Researcher: The residue that stands out on this target is an arginine in the middle of a strand, with a small alanine on one side and a serine on the other. What does an antibody have to do to cover it? The target is a DUF2914 domain-containing protein from Gallaecimonas, possibly only one domain of it.
Target sequence: MGLALPALAQDLQLARSLLCRDVVQREPAGIIEAEQLPAGVDKLVLFTEIKDGSGQKVHHRWYHNGELQADVALRIGADRWRTWSEKKVSPGQWRLEVLNDGGDLLYQRTLTLGPVESPSP
Starting antibody, heavy-chain and light-chain variable domains: VH: QVQLQQPGTELVKPGASVKLSCKASGYTFTEYNMHWVKQRPGQGLEWIGHIYSNSGRTNYNEKFKRMATLTVDKSSSTAYMQLSSLTSEDSAVYYCARSHLLFPDTMAYWGQGTSVTVSS VL: EIQMTQTTSSLSASLGDRVTISCRASQDIDGYLNWYQQKPDGTVKLLIYYANILHSGVPSRFSGSGSGTDYSLTISNLEQEDIATYFCQQGYDNPLTFGGGTKLEIK

This is the structural model for those sequences.
């Protein structure tokens, strides 16, 4: 039996995946680790560094309050590749997804922009 | 306060299988990879693989691919590793470790490990 | 597969000393290098990630440096609680691999 067995359907992997305020010289700046952000934040960047994806695409999906706002297809030009998308944002629940061309979810992050919901007294 | 709760010990007979658990708390389980790492007594660390808790997408060290199976149960925030056809070489401590928020291949928080002993 | 080498398997030092633990990768890993501390009871903690970033809650006496193939962990003002084995790990390419470890003892 000399036939190859499929080990992985897709080879594309994430070396980094993060939210930030800006990108300077192809590196993220103002990295965001919090799950809640103040309402005054009006731009976010989804930054990804991709390994083993040359010639493929990665997809960044931006959801606001459950509604798809953007589906950005980003070409990968080498076996190590930095790429990002940015979006003007408004208060509410944001969900960010990173997918390969096959639709496999590689990364998901949720955060709340604006006031944190509190339990009723 | 990220916590990964693993049972302390498992005693298993050669040729049997074992399913090790790693119960997570203190974070959003579905946003991180869970890694599994083997350490034989007095030896270094070996990466077994990882699973993305949202999708169940796995990546294995080829060395372990034929005997280890990684799964998750999202409703209980628990990751599992099944080890099959055990031999004495599989006697080791097995750690689960949650990925870093920004670096999926950095192991930011570790469980205390499960000591697996394979003996007749 | 990327091999990670910690040439010093065991190191003995005095309280208050500054110690440096070396790690070398078999190829350029572009700073994707992590350091872990394993206490004698088996407890493992991340110390440093991405070559030089201090993990949350880790004392500032720990620092990381290096690039390319050569990396180091430095512990300043050595304390009794630093008795442990220290492992480097590359996160650059699969399979992820660890160095053989450096056991630190206090004389």
């Amino acid at each position: 039996m000399g036939l190859a067995l499929p080990a992985l359907a897709q080879d594309l992997q994430l070396a980094r995946s993060l939210l930030c305020r800006d990108v300077v010289q192809r590196e993220p700046a103002g990295i965001i680790e919090a799950e809640q952000l103040p309402a005054g934040v009006d731009k976010l960047v989804l930054f990804t560094e991709i390994k083993d994806g040359s010639g493929q695409k990665v997809h960044h999906r931006w959801y606001h309050n459950g509604e798809l706002q953007a589906d950005v297809a980003l070409r990968i030009g080498a076996d190590r590749w930095r790429t990002w998308s940015e979006k003007k944002v408004s208060p509410g629940q944001w969900r960010l997804e990173v997918l390969n061309d096959g639709g496999d979810l590689l990364y998901q992050r949720t955060l709340t922009l604006g006031p944190v919901e509190s339990p009723s007294p | 306060q990220v916590q990964l709760q693993q049972p302390g010990t498992e005693l298993v007979k050669p040729g049997a299988s074992v399913k090790l658990s790693c119960k997570a708390s203190g974070y959003t389980f579905t946003e991180y990879n869970m890694h599994w790492v083997k350490q034989r007594p007095g030896q270094g660390l070996e990466w077994i693989g990882h699973i993305y808790s949202n999708s169940g997408r796995t990546n294995y060290n080829e060395k372990f691919k034929r005997m280890a199976t990684l799964t998750v149960d999202k409703s209980s925030s628990t990751a599992y590793m099944q080890l099959s056809s055990l031999t004495s070489e599989d006697s080791a401590v097995y750690y689960c470790a949650r990925s870093h928020l920004l670096f999926p291949d950095t192991m930011a928080y570790w469980g205390q490990g499960t000591s697996v002993t394979v003996s007749s | 597969e990327i091999q990670m080498t910690q040439t010093t398997s065991s190191l003995s030092a005095s309280l208050g000393d500054r110690v440096t633990i070396s790690c070398r990768a078999s190829q350029d890993i572009d700073g994707y290098l992590n350091w872990y501390q394993q206490k004698p009871d088996g407890t493992v903690k991340l110390l440093i990630y991405y070559a030089n970033i201090l993990h949350s809650g880790v004392p500032s006496r720990f620092s990381g440096s290096g690039s390319g193939t050569d990396y180091s962990l430095t512990i300043s003002n050595l304390e009794q609680e630093d008795i442990a084995t220290y492992f480097c790990q590359q996160g650059y390419d699969n399979p992820l691999t660890f160095g053989g470890g450096t056991k630190l003892e206090i004389k």

Modeller: That arginine is target Arg16. In the starting model, light-chain Tyr32 and heavy-chain Phe103 both lie against it. Around it, heavy-chain Asp105 pairs with target Lys51, and heavy-chain Arg57 pairs with target Asp104. Numbers simply count along each chain. Nothing here is measured at the bench: structures and binding effects alike are computational predictions.

Researcher: Trial 1 has two heavy-chain replacements, p.Glu31Asp in CDR-H1 and p.Thr58Ser in CDR-H2. What do they do?

Modeller: Glu31 lies along target Gln108 and Arg109 and hydrogen-bonds to the backbone of Thr110, but it also sits near target Glu35, another acid. Thr58 has no steady contact. The pair scores above the starting design, so both replacements enter the reference. Asp31 now hydrogen-bonds to target Gln108, and Ser58 still touches nothing steadily. The shorter acid may ease the repulsion from Glu35, though the two changes are not separated.

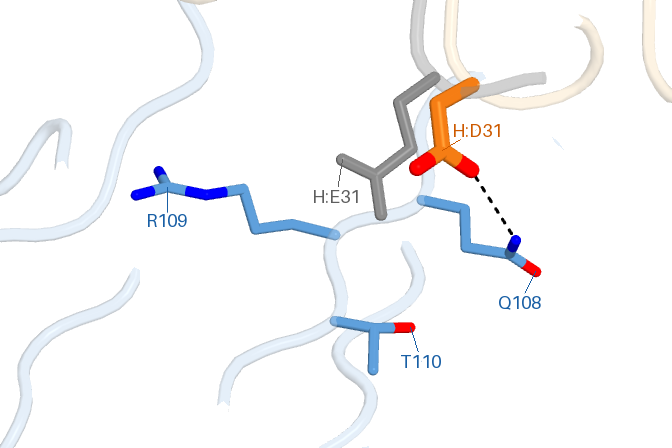
Heavy-chain p.Glu31Asp beside target Gln108, Arg109 and Thr110, with the old side chain gray, the new one orange and the target blue. Dashes in these pictures mark polar contacts in a single prediction; the description keeps to bonds found in a majority of the models.

Researcher: Trial 2 moves to CDR-L3, with light-chain p.Gly91Tyr. Does a large aromatic ring suit that spot?

Modeller: Gly91 only grazes target Lys51. By the score, the replacement is inferior to the reference, which stays as it is. The backbone of Tyr91 gains a hydrogen bond to Lys51, but the backbone of neighboring Tyr92 loses its own. The added bulk probably rearranges the loop without a net gain.

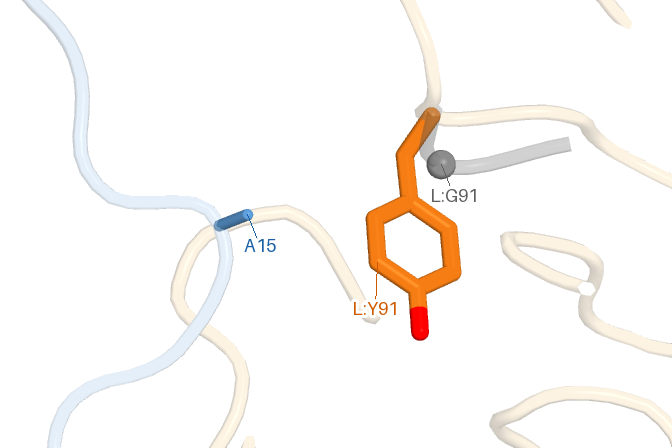
Light-chain p.Gly91Tyr, drawn with target Ala15.

Researcher: Trial 3 is light-chain p.Tyr32Asn in CDR-L1, right at Arg16. What is at stake?

Modeller: Tyr32 covers target Ala15 and Arg16 and hydrogen-bonds to Arg16 and Glu49. The variant scores below the reference and is not kept. Asn32 hydrogen-bonds to target Arg80 instead. A small amide likely cannot replace both the broad ring and its polar contacts.

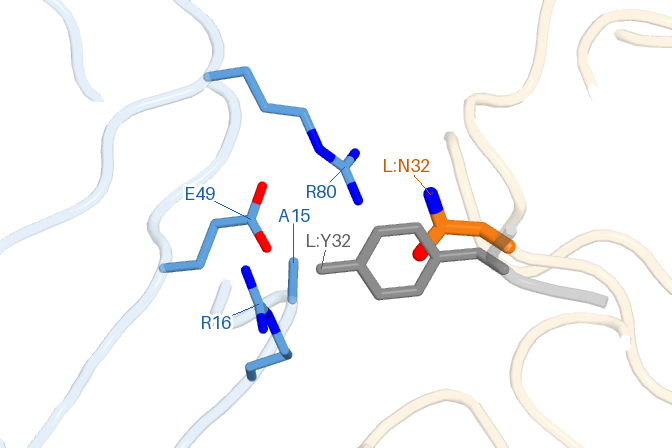
Light-chain p.Tyr32Asn among target Ala15, Arg16, Glu49 and Arg80.

Researcher: Trial 4 changes two neighbors in CDR-H3, heavy-chain p.Leu102Arg and p.Phe103Ile. How does it compare?

Modeller: Leu102 shares a backbone-to-backbone hydrogen bond with target Ser17 and rests on Leu18, Ile31 and Glu33, while Phe103 covers Arg16. The pair scores level with the reference, which stands. Arg102 keeps the Ser17 bond and forms a salt bridge with target Glu33, whereas Ile103 makes only slight contact with Ala15 and Arg16. The new charge pair may offset the lost aromatic cover.

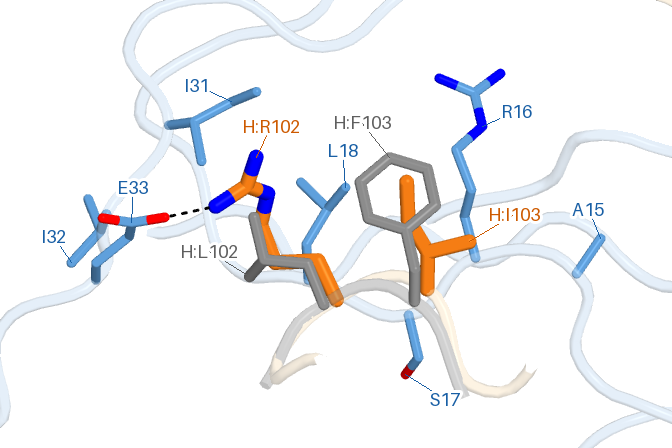
Heavy-chain p.Leu102Arg and p.Phe103Ile near target Ala15, Arg16, Ser17, Leu18, Ile31, Ile32 and Glu33.

Researcher: Trial 5 pairs light-chain p.Tyr32Phe with p.Tyr92Asp. One removes only a hydroxyl, and the other swaps a ring for an acid. What follows?

Modeller: Tyr32 has the contacts already described. Tyr92, in CDR-L3, lies on target Arg80, and its backbone hydrogen-bonds to Lys51 and Arg80. The pair scores far below the reference and is dropped. The model does not place this variant reliably, so its new contacts cannot be read. Losing polar and aromatic groups together is a plausible cause, but the blame cannot be divided.

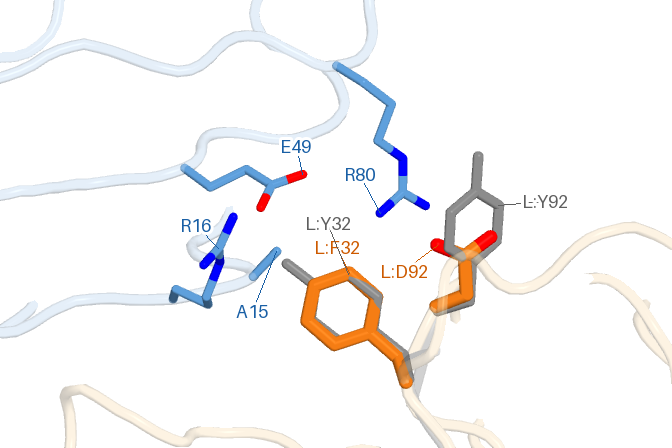
Light-chain p.Tyr32Phe and p.Tyr92Asp, laid onto the earlier design's pose, with target Ala15, Arg16, Glu49 and Arg80.

Researcher: Trial 6 is heavy-chain p.Phe103Trp, one aromatic for a larger one over Arg16. Is bigger better?

Modeller: Phe103 rests on target Arg16. The replacement is computed to be strongly unfavorable against the reference, which is unchanged. Trp103 still rests on Arg16, so the listed contacts do not explain the drop. Crowding by the larger ring is one possibility.

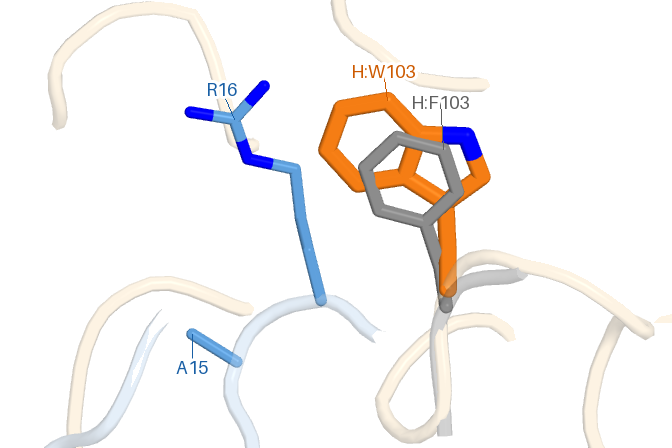
Heavy-chain p.Phe103Trp over target Ala15 and Arg16.

Researcher: Trial 7 combines heavy-chain p.Tyr52Leu in CDR-H2 with p.Leu101Met in CDR-H3. What do those residues hold?

Modeller: Tyr52 lies across target Leu105, Leu106 and Tyr107 and hydrogen-bonds to the backbone of Gln108. Leu101 touches target Glu33 and Arg109. Together the replacements are far inferior to the reference by the score, and neither is kept. The antibody shifts on the target; Leu52 just brushes Leu106, and Met101 has only slight contact with Ser17 and Tyr107. Leucine cannot supply the side-chain hydrogen bond that Tyr52 makes, which may contribute.

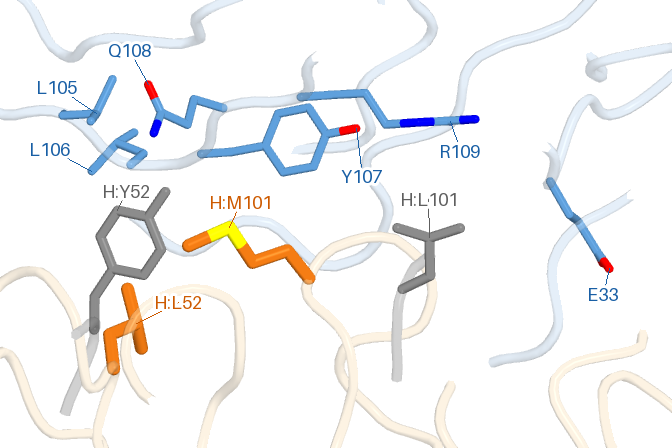
Heavy-chain p.Tyr52Leu and p.Leu101Met near target Glu33, Leu105, Leu106, Tyr107, Gln108 and Arg109.

Researcher: Trial 8 returns to CDR-L3 with light-chain p.Tyr92Trp and p.Asp93Gly. Does the ring at 92 have to be tyrosine?

Modeller: Tyr92 covers target Arg80, with backbone bonds to Lys51 and Arg80, and Asp93 sits near target Asp52, acid facing acid. The score is essentially that of the reference, so nothing is carried forward. Trp92 retains all the contacts of Tyr92, and Gly93 merely grazes Lys51. One aromatic standing in for another probably explains the small effect.

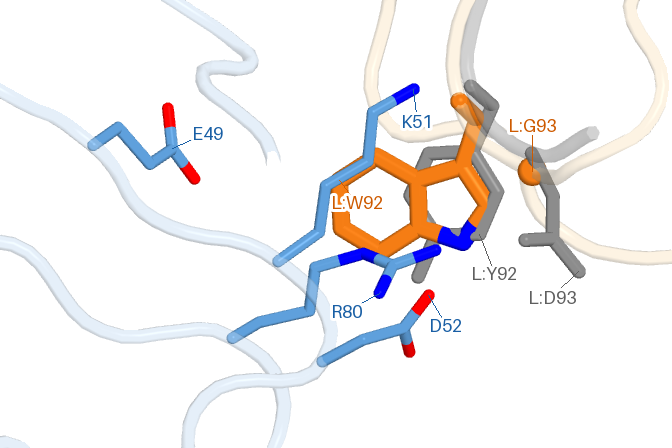
Light-chain p.Tyr92Trp and p.Asp93Gly with target Glu49, Lys51, Asp52 and Arg80.

Researcher: Trial 9 is a single replacement, heavy-chain p.Leu102Asp. Can an acid sit where leucine rests on Leu18 and Ile31?

Modeller: Leu102 also reaches target Glu33 and keeps its backbone bond to Ser17. The replacement scores above the reference and becomes part of it. Asp102 preserves the Ser17 bond, still touches Leu18 and forms a salt bridge with target Arg109. That opposite-charge pairing is the likely benefit. Nearby, light-chain Tyr50 gains a hydrogen bond to Arg16.

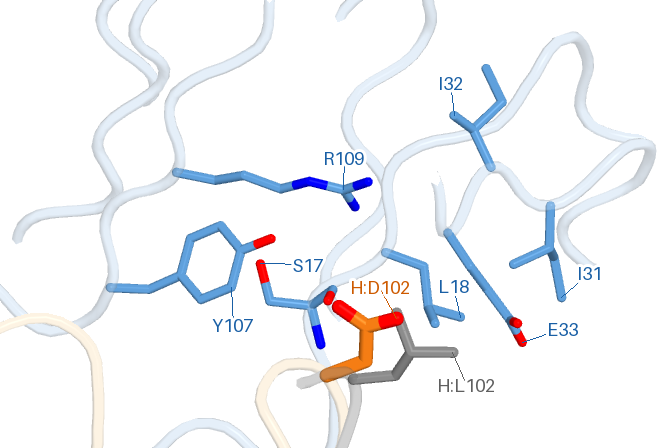
Heavy-chain p.Leu102Asp near target Ser17, Leu18, Ile31, Ile32, Glu33, Tyr107 and Arg109.

Researcher: Trial 10 is heavy-chain p.Pro104Glu, also in CDR-H3. What does the proline do?

Modeller: Pro104 lies on target Leu14 and Ala15. Glutamate there scores far below the reference and is rejected. Glu104 touches the same two residues and even adds a backbone-to-backbone hydrogen bond with Ala15, so contacts alone do not account for the loss. A charge placed against nonpolar side chains may be costly.

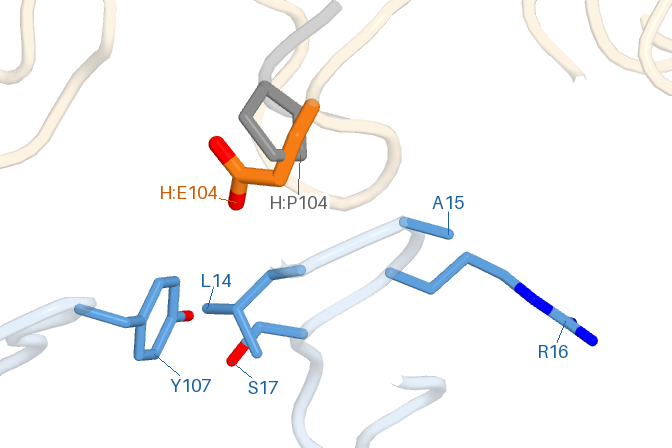
Heavy-chain p.Pro104Glu near target Leu14, Ala15, Arg16, Ser17 and Tyr107.

Researcher: Trial 11 joins heavy-chain p.Tyr52Asp to light-chain p.Gly91Ser. How does an acid fare at 52?

Modeller: In the reference, Tyr52 covers target Leu105 and Leu106 and bonds to the backbone of Gln108; Gly91 grazes Lys51. The pair is computed to be highly unfavorable, and the reference holds. Asp52 makes only slight contact with Leu105, while Ser91 touches Lys51 no more than glycine does. The lost contacts at 52 are the likelier reason, but the trial does not isolate them.

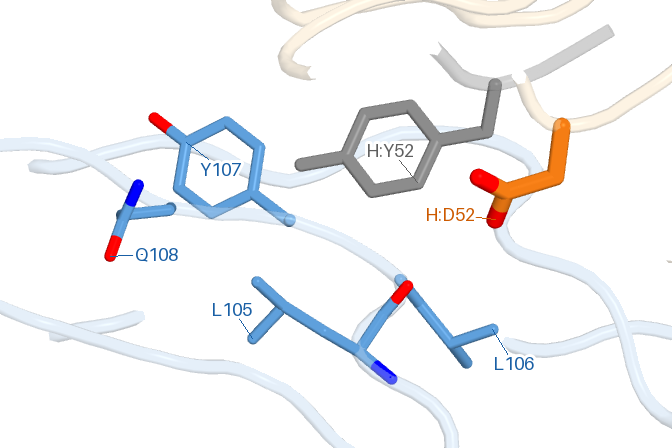
Heavy-chain p.Tyr52Asp near target Leu105, Leu106, Tyr107 and Gln108.

Researcher: Trial 12 has heavy-chain p.Tyr52Asn with p.Leu101Arg. What changes with a neutral amide at 52 and a positive charge at 101?

Modeller: Tyr52 has the contacts just given, and Leu101 lies on target Tyr107 and Arg109. By the score this pair is superior to the reference, and both replacements are adopted. Asn52 hydrogen-bonds to the backbone of target Leu105. Arg101 forms a salt bridge with Glu33, despite sitting near the positive Arg109. The Glu33 pairing plausibly helps, but the two contributions cannot be separated.

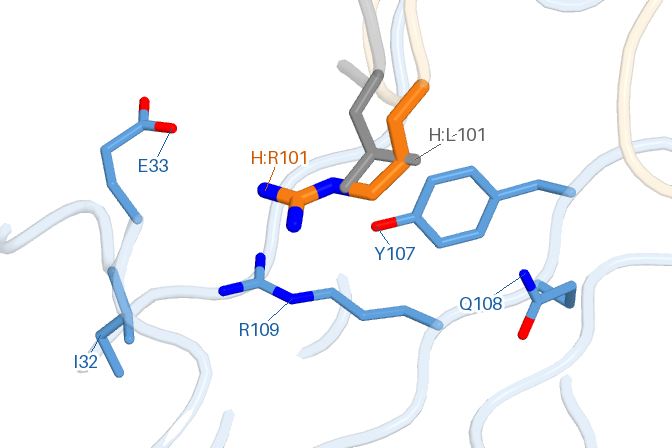
Heavy-chain p.Leu101Arg near target Ile32, Glu33, Tyr107, Gln108 and Arg109.

Researcher: Trial 13 is heavy-chain p.Asn54Tyr in CDR-H2. Does more surface help there?

Modeller: Asn54 rests on target Leu105. The score barely differs from that of the reference, which remains in place. Tyr54 covers Asp104 as well as Leu105, but heavy-chain Asn59 loses its hydrogen bond to target Gln13. Gain and loss may roughly cancel.

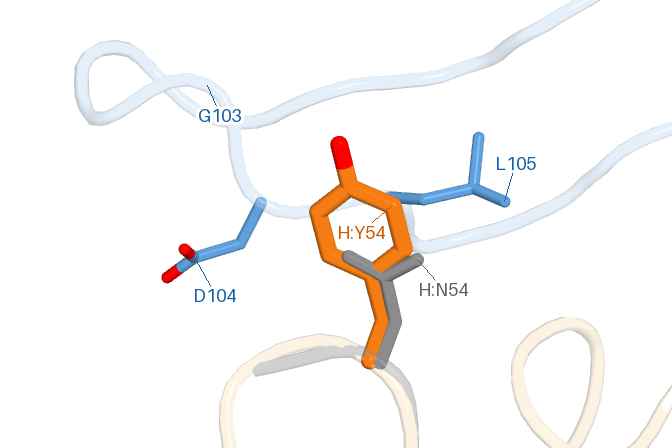
Heavy-chain p.Asn54Tyr near target Gly103, Asp104 and Leu105.

Researcher: Trial 14 sets heavy-chain p.Asn54Asp beside light-chain p.Asp93Arg. What does reversing the charge at 93 do?

Modeller: Asn54 rests on Leu105, and Asp93 grazes target Lys51. The result is on a par with the reference, so neither replacement is adopted. Asp54 now only brushes Leu105, and Arg93 grazes Lys51 as before. Arginine and lysine are both positive, so little attraction is expected there.

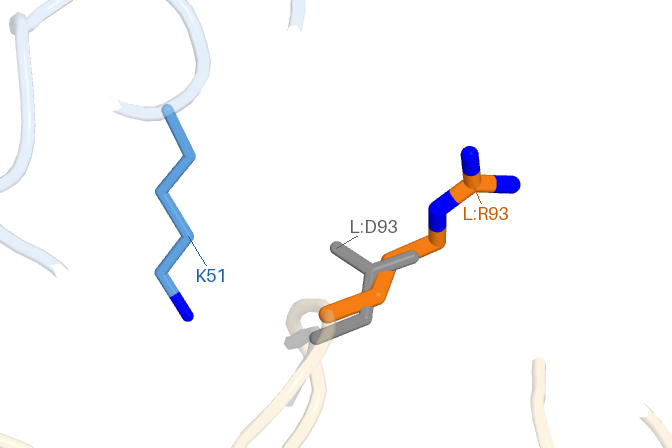
Light-chain p.Asp93Arg beside target Lys51.

Researcher: Which design stands as the overall best, and what does it carry?

Modeller: It is the reference from trial 12, with heavy-chain p.Glu31Asp, p.Tyr52Asn, p.Thr58Ser, p.Leu101Arg and p.Leu102Asp. It is computed to score far above the starting design.
Best design, heavy-chain and light-chain variable domains: VH: QVQLQQPGTELVKPGASVKLSCKASGYTFTDYNMHWVKQRPGQGLEWIGHINSNSGRSNYNEKFKRMATLTVDKSSSTAYMQLSSLTSEDSAVYYCARSHRDFPDTMAYWGQGTSVTVSS VL: EIQMTQTTSSLSASLGDRVTISCRASQDIDGYLNWYQQKPDGTVKLLIYYANILHSGVPSRFSGSGSGTDYSLTISNLEQEDIATYFCQQGYDNPLTFGGGTKLEIK

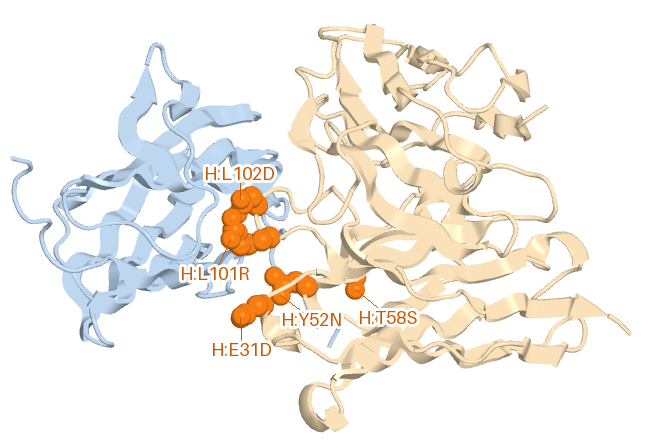
The whole final complex, target pale blue and antibody pale orange, with the side chains that differ from the start as orange spheres.

Researcher: What, then, does this target want from a binder?

Modeller: The predictions favor charges matched to their neighbors. On the heavy chain, Asp102 is the clearest gain, since it is tested alone, although its salt bridge to Arg109 is absent from the final model, where it bonds to Tyr107 instead. Arg101 facing Glu33 and Asn52 bonding to the Leu105 backbone look good together; leucine or aspartate at 52 appears only in pairs that fall far behind. Asp31 suits Gln108, with credit shared with the contact-free Ser58. Arg57 and Asp105 pair with target acids and Lys51 respectively, but are never varied.

Over Arg16, phenylalanine at heavy-chain 103 is favored over tryptophan, while isoleucine is tolerated in one pair. Proline at 104 suits Leu14, and glutamate is best avoided. Heavy-chain 54 is permissive.

On the light chain, keep Tyr32, for both its ring and its polar contacts. An aromatic at 92 is the safer choice, and glycine at 91 is preferred to tyrosine. Position 93 seems to matter little, though it is only tested in pairs.